Scientist: The target is cerato-platanin from Boletales: MKFTTVFVALATFSLHAFALNGPVEVTYNTIYDNPDTPLSATACSNGDNGLQTKGFQTLGDLPTFPFVGGIPGLTWNSPYCGSCWQLSYTSGTTTNTVYVTAVDGAWSFNLSQEAMDTLTGGLAVEKGTVTAVATQVDPSVCGM

The starting antibody Fv, numbered sequentially along each chain, is: VH: EVQLVQSGPELKKPGASVKVSCKASGYTFTFGTINWVRQAPGQGLEWMGWILVGIGKPTYADDFKGRFVFSLDTSVSTAYLQISSLKAEDTAVYYCERGRYFENWGQGTLVTVSS VL: DIQVTQSPSSLSASVGDRVTITCITSTDVIGSRNWYQQKPGKVPKLLISGITRLQPGVPSRFSGSGSGTDFTLTISSLQPEDVATYYCLQTFAGIATFGQGTKVEIK

In silico complex, binder last:
């Protein structure tokens, strides 16, 4: 008779933002530059974790607008709705750091063009895609 | 075309109250923000805070926590700045502003506080 | 709150001169970093948003640059119509701070 001892369950699924923390692709979409873009058109619309449920209606209502965007793995009603992300981009000896509020799902950190230009020193259109370092921070840093 | 039209100049004595109005047109006044900015005579611009139109939530700069109150009446597309217990140093032009980059300004309202 | 120090407080230059105005923030955290022009008796006008983005209808002699805690407005060739007071703005997380202003005159 084989007796398998149950370990005290330490298998918490770390939903690692680790796939998000560290080197990430950054892209842009000008839909996130529009203050009138409705949150109903994003993955962070309704639901208990949605941003409409918290009283926001458009991107322009968010404290960090236009520093907003989509992030990988965020789906409808994700607990990542309204999360705050530090992005750091280094070119040569210059490092720029921005904070963005997650409002949508995307394949990359898909930002407003202004946020990506600020991150890259004006290279959003020229590059189309860059690699930056992402770190999730407390939502209060984005005024959430 | 976005327009913000403010109420006319006010002359007040110390200790009185004033309510400045800012009527919006040319966009849907159900979401977005209204900022309030002060400019004392011969001085620079000071951000006083903002109000989220969709939920009516104000945020005040540290120097403007207290006697300054932002409010809305969305039925008439109007934001308000109320200043209580007026002091001589409250003499200024008060601007309302709407836009993601402070790009749509009201014409300003001069409030003069003198004995 | 974020502190912003704008310099110089005033300057006087000749037509055609290159003019530079600098703002230094208390933080390298970046929100919007904008530049405004205000002529006497007028409301402020946005010139540049997001450090470098020139607004429509603004002459190309205006440009912005910056990184870290510093950002700069440059007028490559000062014109008579550029006589105004210029303000920088730093925003972060729903908090905004104007610089103190720079009065630009023609000598």
């Amino acid at each position: 008779m084989k007796f398998t001892t149950v370990f005290v369950a330490l298998a918490t699924f770390s939903l690692h933002a680790f796939a998000l923390n560290g080197p990430v692709e950054v892209t842009y979409n000008t839909i996130y530059d529009n203050p009138d873009t409705p949150l109903s058109a994003t993955a962070c619309s309704n639901g208990d974790n949605g941003l409409q449920t918290k009283g926001f209606q458009t991107l322009g209502d968010l404290p960090t607008f236009p520093f907003v965007g989509g992030i990988p793995g965020l789906t409808w009603n994700s607990p990542y709705c309204g999360s705050c992300w530090q992005l750091s981009y280094t070119s040569g000896t210059t490092t720029n750091t921005v904070y963005v509020t997650a409002v949508d799902g995307a394949w990359s950190f898909n930002l407003s063009q202004e946020a990506m230009d600020t991150l890259t020193g004006g290279l959003a259109v020229e590059k189309g895609t860059v690699t930056a370092v992402a770190t999730q921070v407390d939502p209060s840093v984005c005024g959430m | 075309e976005v327009q913000l039209v403010q109420s006319g100049p006010e002359l007040k004595k110390p200790g009185a109250s004033v309510k400045v109005s800012c009527k919006a047109s040319g966009y849907t006044f159900t979401f977005g923000t209204i900022n309030w900015v002060r400019q004392a005579p011969g001085q620079g611009l000071e951000w006083m805070g903002w109000i989220l139109v969709g939920i009516g939530k104000p945020t005040y700069a540290d120097d403007f926590k207290g006697r300054f109150v932002f409010s809305l009446d969305t039925s008439v597309s109007t934001a308000y700045l109320q200043i209580s217990s007026l002091k001589a140093e409250d003499t200024a032009v008060y601007y309302c502003e709407r836009g993601r980059y402070f790009e749509n300004w009201g014409q300003g309202t001069l409030v003069t506080v003198s004995s | 709150d974020i502190q912003v120090t704008q310099s110089p407080s005033s300057l006087s230059a000749s037509v055609g001169d290159r003019v530079t105005i600098t703002c230094i923030t208390s933080t390298d955290v970046i929100g919007s970093r904008n530049w405004y022009q205000q002529k006497p008796g007028k409301v402020p006008k946005l010139l540049i948003s997001g450090i470098t983005r020139l607004q429509p209808g603004v002459p190309s002699r205006f440009s912005g640059s910056g990184s870290g805690t510093d950002f700069t407005l440059t007028i490559s060739s000062l014109q008579p119509e550029d006589v105004a007071t210029y303000y920088c703005l730093q925003t972060f997380a729903g908090i905004a701070t104007f610089g103190q202003g720079t009065k630009v005159e023609i000598k």

Colleague: Every structure and outcome here comes from comparing computed models of the complex, not from measurement.

Scientist: How does light G31E, in CDR-L1, change affinity for the target?

Colleague: It is predicted to lower it. Glycine only grazes target F67 and T118, and the glutamate mutant cannot be placed reliably. A charged side chain may fit poorly beside those largely nonpolar groups.

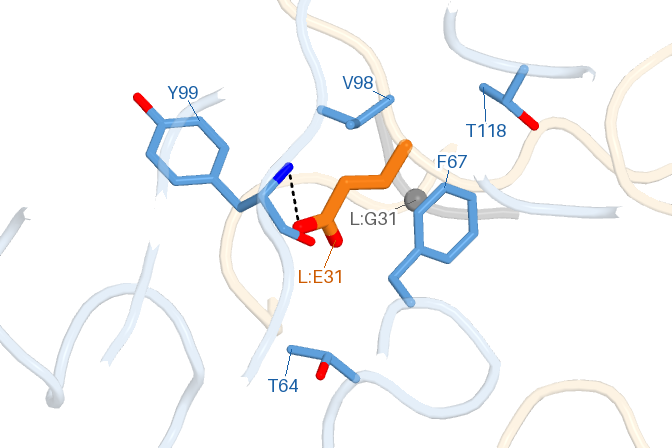
Light G31E near target F67 and T118, with the old residue gray, the new one orange and the target's residues blue. Only one of the repeated predictions is pictured each time, with dashes for its possible hydrogen bonds; only those that persist from model to model count as bonds in the text.

Scientist: Is the interaction likely to be reinforced by light F92R, in CDR-L3?

Colleague: No, the prediction is that it is undermined. Phenylalanine rests against Y99 on a target strand, whereas arginine leaves the docking uncertain. This aromatic patch probably prefers a hydrophobic partner.

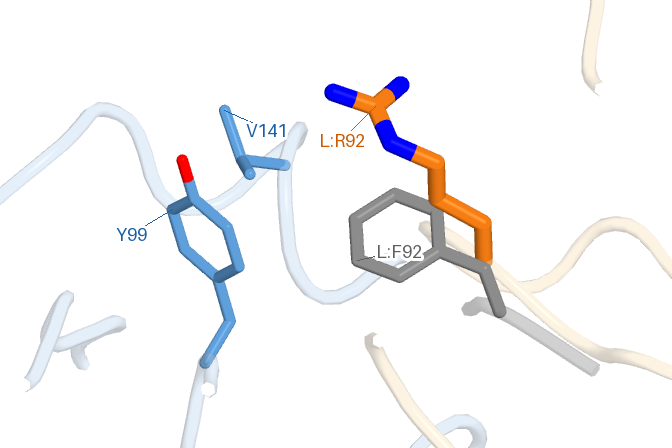
Light F92R beside target Y99 and V141.

Scientist: After the neighbouring mutation, light A93E, does the antibody bind more or less avidly?

Colleague: Less avidly, the models suggest. Alanine's methyl group sits against target C142, and with glutamate no convincing binding arrangement emerges. Size or charge could be responsible.

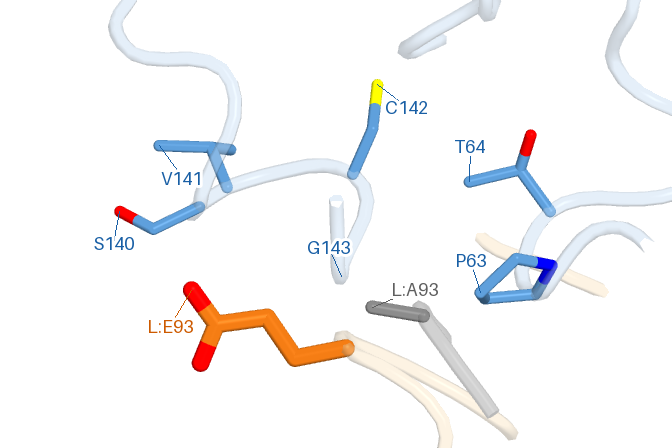
Light A93E, overlaid on the earlier pose, near target V141, C142 and G143.

Scientist: What does heavy L52Y, in CDR-H2, do to affinity?

Colleague: Predicted affinity falls, so the starting design remains the incumbent. Leucine lies against target F56 and D61, while the tyrosine mutant has no dependable pose. The ring may be too bulky.

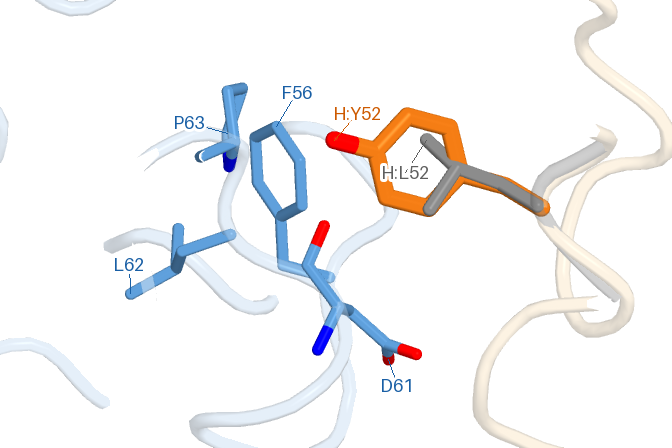
Heavy L52Y, overlaid on the earlier pose, beside target F56 and D61.

Scientist: Is heavy F31G, in CDR-H1, likely to reinforce the interaction?

Colleague: Yes, as modelled, and this mutant becomes the incumbent. Phenylalanine leans on target loop residues Q57 and T58, whereas glycine just brushes target D61. Light R53 also stops pressing against target E114. Those losses don't explain the gain, though a large ring may suit this polar loop poorly.

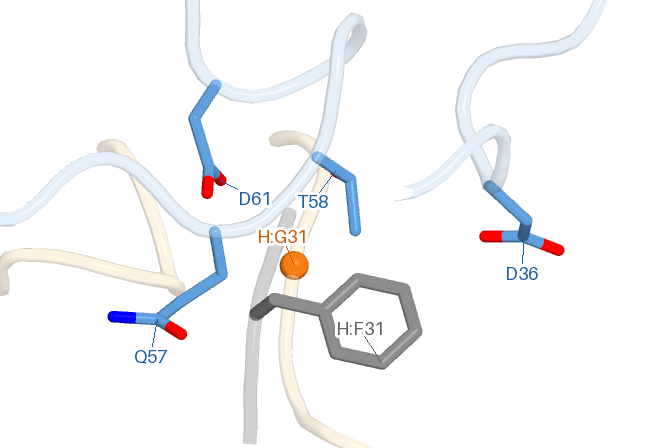
Heavy F31G near target Q57, T58 and D61.

Scientist: With light T52F, in CDR-L2, is binding more or less avid?

Colleague: Far more avid in the prediction, and the mutation is kept. Threonine has no consistent partner, but phenylalanine reaches target D117, on a helix, and loop residues G121 and G122. Glycines leave their backbone exposed, plausibly offering the ring a flat surface.

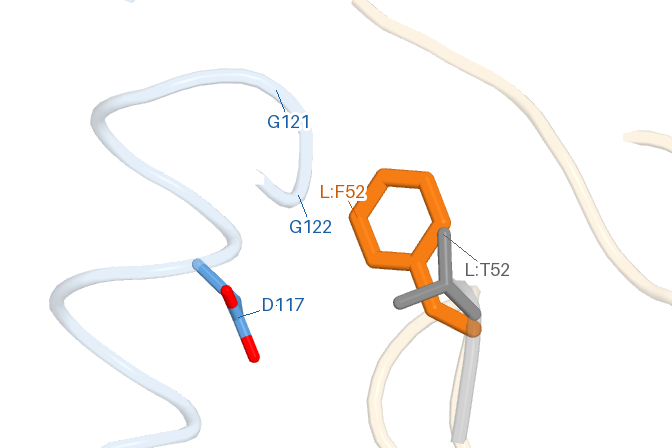
Light T52F beside target D117, G121 and G122.

Scientist: How does heavy L52N change affinity?

Colleague: It is expected to lower it, so leucine stays. In the incumbent, leucine only skims target F56 and D61, and asparagine similarly skims G55 and F56. A hydrogen bond from the light G50 backbone to target E114 appears, as does a salt bridge from light R53 to target D33, without compensating. Considering tyrosine too, a medium-sized aliphatic side chain seems preferred.

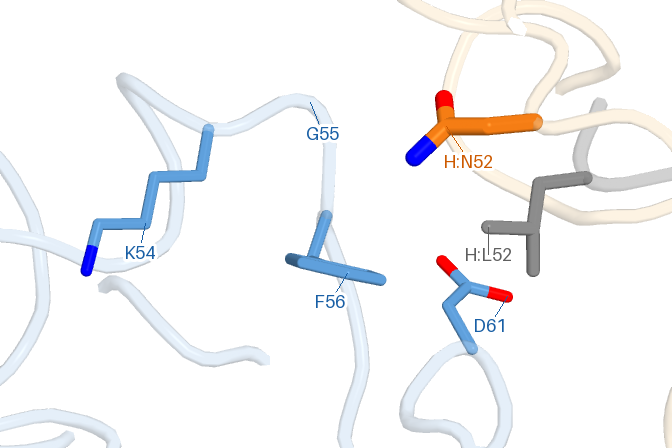
Heavy L52N near target G55, F56 and D61.

Scientist: Would light A93T strengthen the interaction?

Colleague: No, it is predicted to weaken it. Threonine trades alanine's contact with target C142 for glancing ones with V141 and G143. Heavy Y101 loses its hydrogen bond to target E114, and light I30 its packing against target T118. Since glutamate also fares worse, space here is probably tight, and alanine stays.

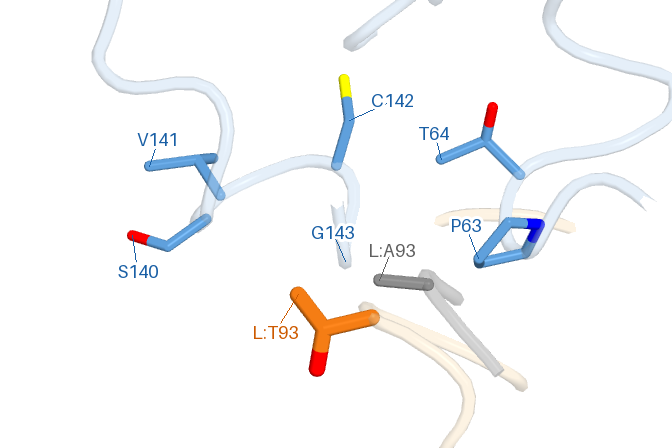
Light A93T beside target V141, C142 and G143.

Scientist: After light F52S, does the antibody bind more or less avidly?

Colleague: Far less avidly, by prediction, so the incumbent stands. Serine gives up the ring's contacts with target D117, G121 and G122, presumably being too short. Light A93 also leaves target C142, and light G94 loses its backbone hydrogen bond with target P63, although the light G50 backbone gains one to target E114.

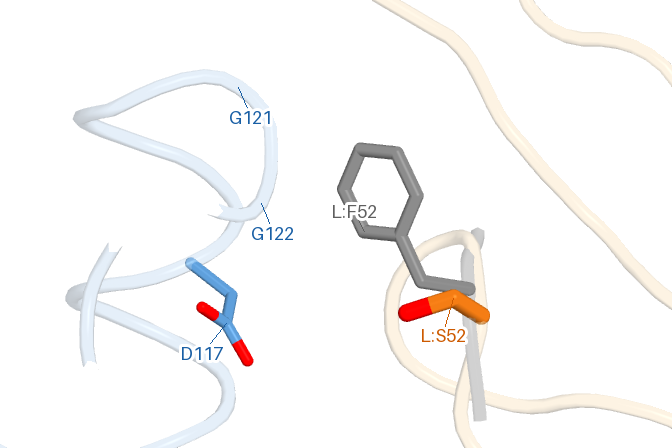
Light F52S near target D117, G121 and G122.

Scientist: How does heavy Y101R, in CDR-H3, affect affinity?

Colleague: Computed affinity is about unchanged, and tyrosine stays. Both residues lie against target F65, and arginine replaces the hydrogen bond to target E114 with a salt bridge. The backbones of heavy T28, G32 and T33 gain hydrogen bonds to target Q57, G55 and D61, respectively. However, heavy G32 loses its bond to target D61, light S32 its bond to target E114, and light F52 its contact with target D117. These changes may cancel.

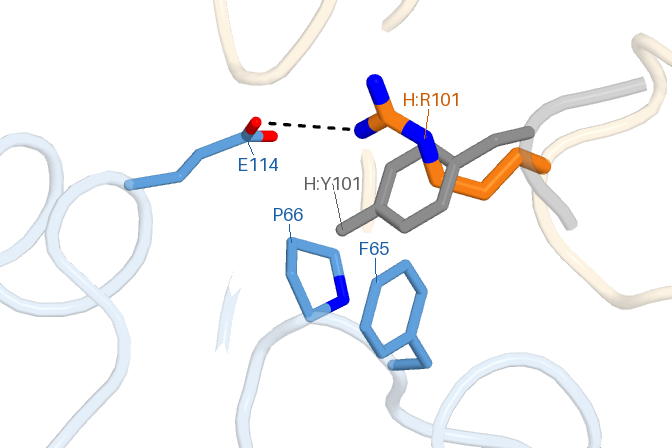
Heavy Y101R beside target F65, P66 and E114, with the old binder overlaid on the new pose.

Scientist: Is the interaction likely to be reinforced by heavy I55R, in CDR-H2?

Colleague: Yes, the models say so, making this the incumbent. Arginine rests on target G55, as isoleucine does. Meanwhile heavy R100 settles against target G60 and hydrogen-bonds to the target backbone at G60 and L62, while heavy Y101 loses its bond to target E114. The benefit may therefore be indirect.

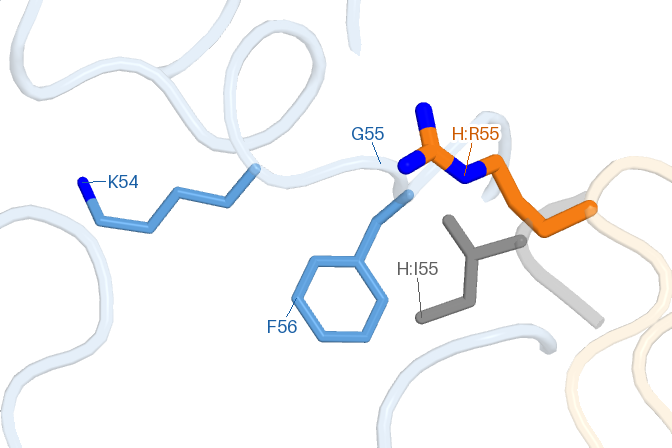
Heavy I55R near target K54, G55 and F56.

Scientist: Does light I51A, in CDR-L2, make binding more or less avid?

Colleague: Less avid, as computed, so isoleucine remains. Its faint contact with target T118 disappears, although the light G68 backbone gains a hydrogen bond to target N96. So small a loss explains little; isoleucine might help support its own loop.

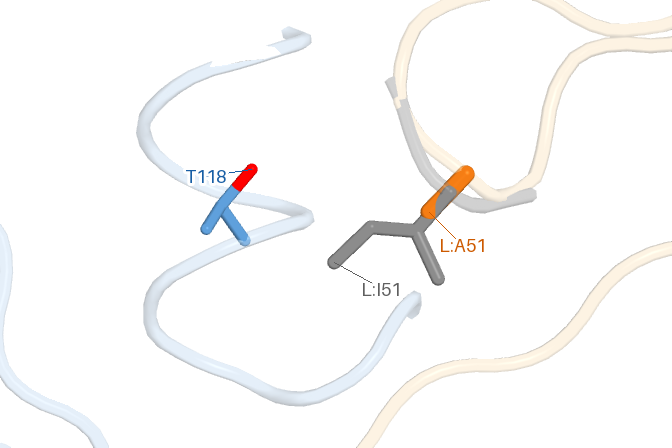
Light I51A beside target T118.

Scientist: How do heavy G31S and light F92L together change affinity?

Colleague: They are predicted to raise it, and both join the incumbent. Serine fits against target Q57, which glycine hardly reaches, while leucine touches target Y99 less than phenylalanine does. The heavy T30 backbone gains a hydrogen bond to target Q57, and light V29 gains packing against target T97 and V98. Heavy Y101 loses a bond to the backbone of target D33. Neither mutation appears alone, so neither can take the credit.

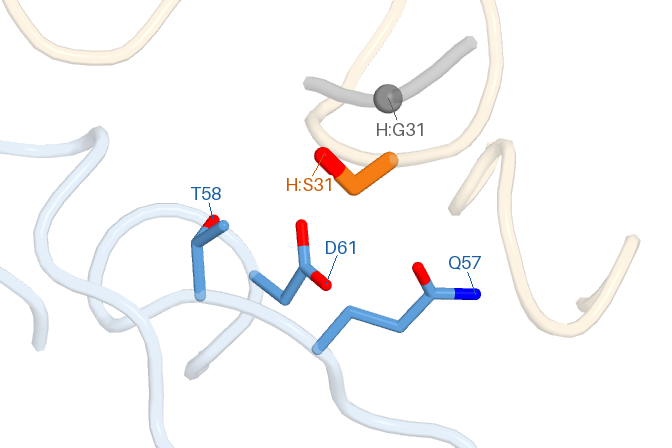
Heavy G31S near target Q57, T58 and D61.

Scientist: Is light F52V likely to reinforce the interaction?

Colleague: No, it is expected to undermine it, and phenylalanine stays. The ring covers target D117, G121 and G122, but valine merely grazes G122. Hydrogen bonds from heavy T30 to target Q57 and from heavy R55 to the target K54 backbone also vanish. Hydrophobicity without reach seems insufficient.

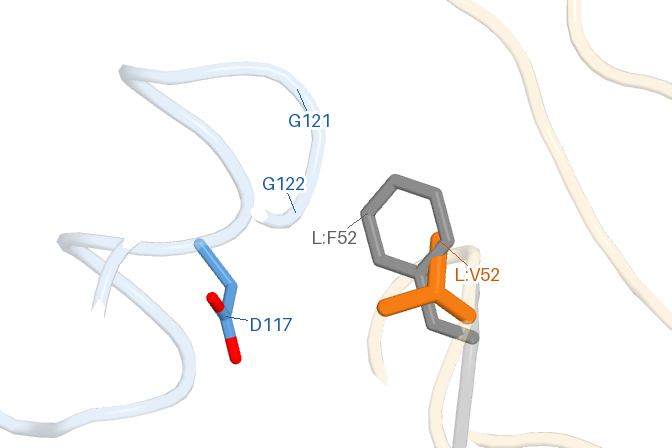
Light F52V beside target D117, G121 and G122.

Scientist: Which design is best overall?

Colleague: The one carrying heavy F31S and I55R with light T52F and F92L. It is predicted to bind far better than the start, with a confidently modelled interface: VH: EVQLVQSGPELKKPGASVKVSCKASGYTFTSGTINWVRQAPGQGLEWMGWILVGRGKPTYADDFKGRFVFSLDTSVSTAYLQISSLKAEDTAVYYCERGRYFENWGQGTLVTVSS VL: DIQVTQSPSSLSASVGDRVTITCITSTDVIGSRNWYQQKPGKVPKLLISGIFRLQPGVPSRFSGSGSGTDFTLTISSLQPEDVATYYCLQTLAGIATFGQGTKVEIK

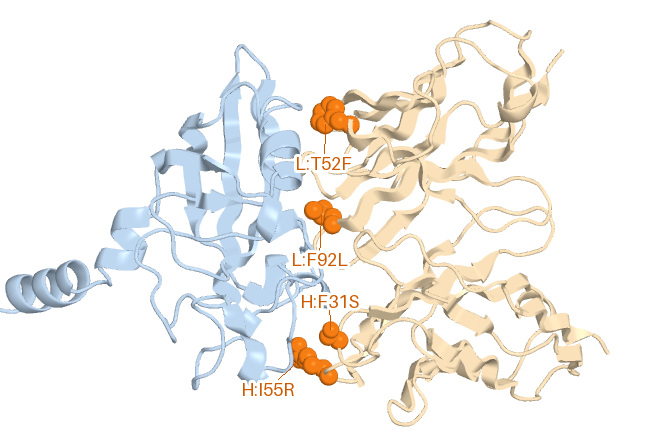
The final complex, with the target pale blue, the binder pale orange and side chains differing from the start as orange spheres.

Scientist: What does this target want from a binder?

Colleague: The predictions most clearly favor phenylalanine at light 52, lying across target D117, G121 and G122. They also favor small alanine at light 93 against target C142, leucine at heavy 52 against target F56 and D61, a small residue at heavy 31, and arginine at heavy 55, reaching the target K54 backbone.

Around these, hydrophobic light V29 and I30 line the target strand from N96 to Y99. Heavy R100 and light G94 hydrogen-bond to the target backbone around P63, and heavy Y101 and light S32 to target E114.

The predictions argue against shrinking light 51 or 52, enlarging light 93, or placing glutamate at light 31, arginine at light 92, or tyrosine or asparagine at heavy 52.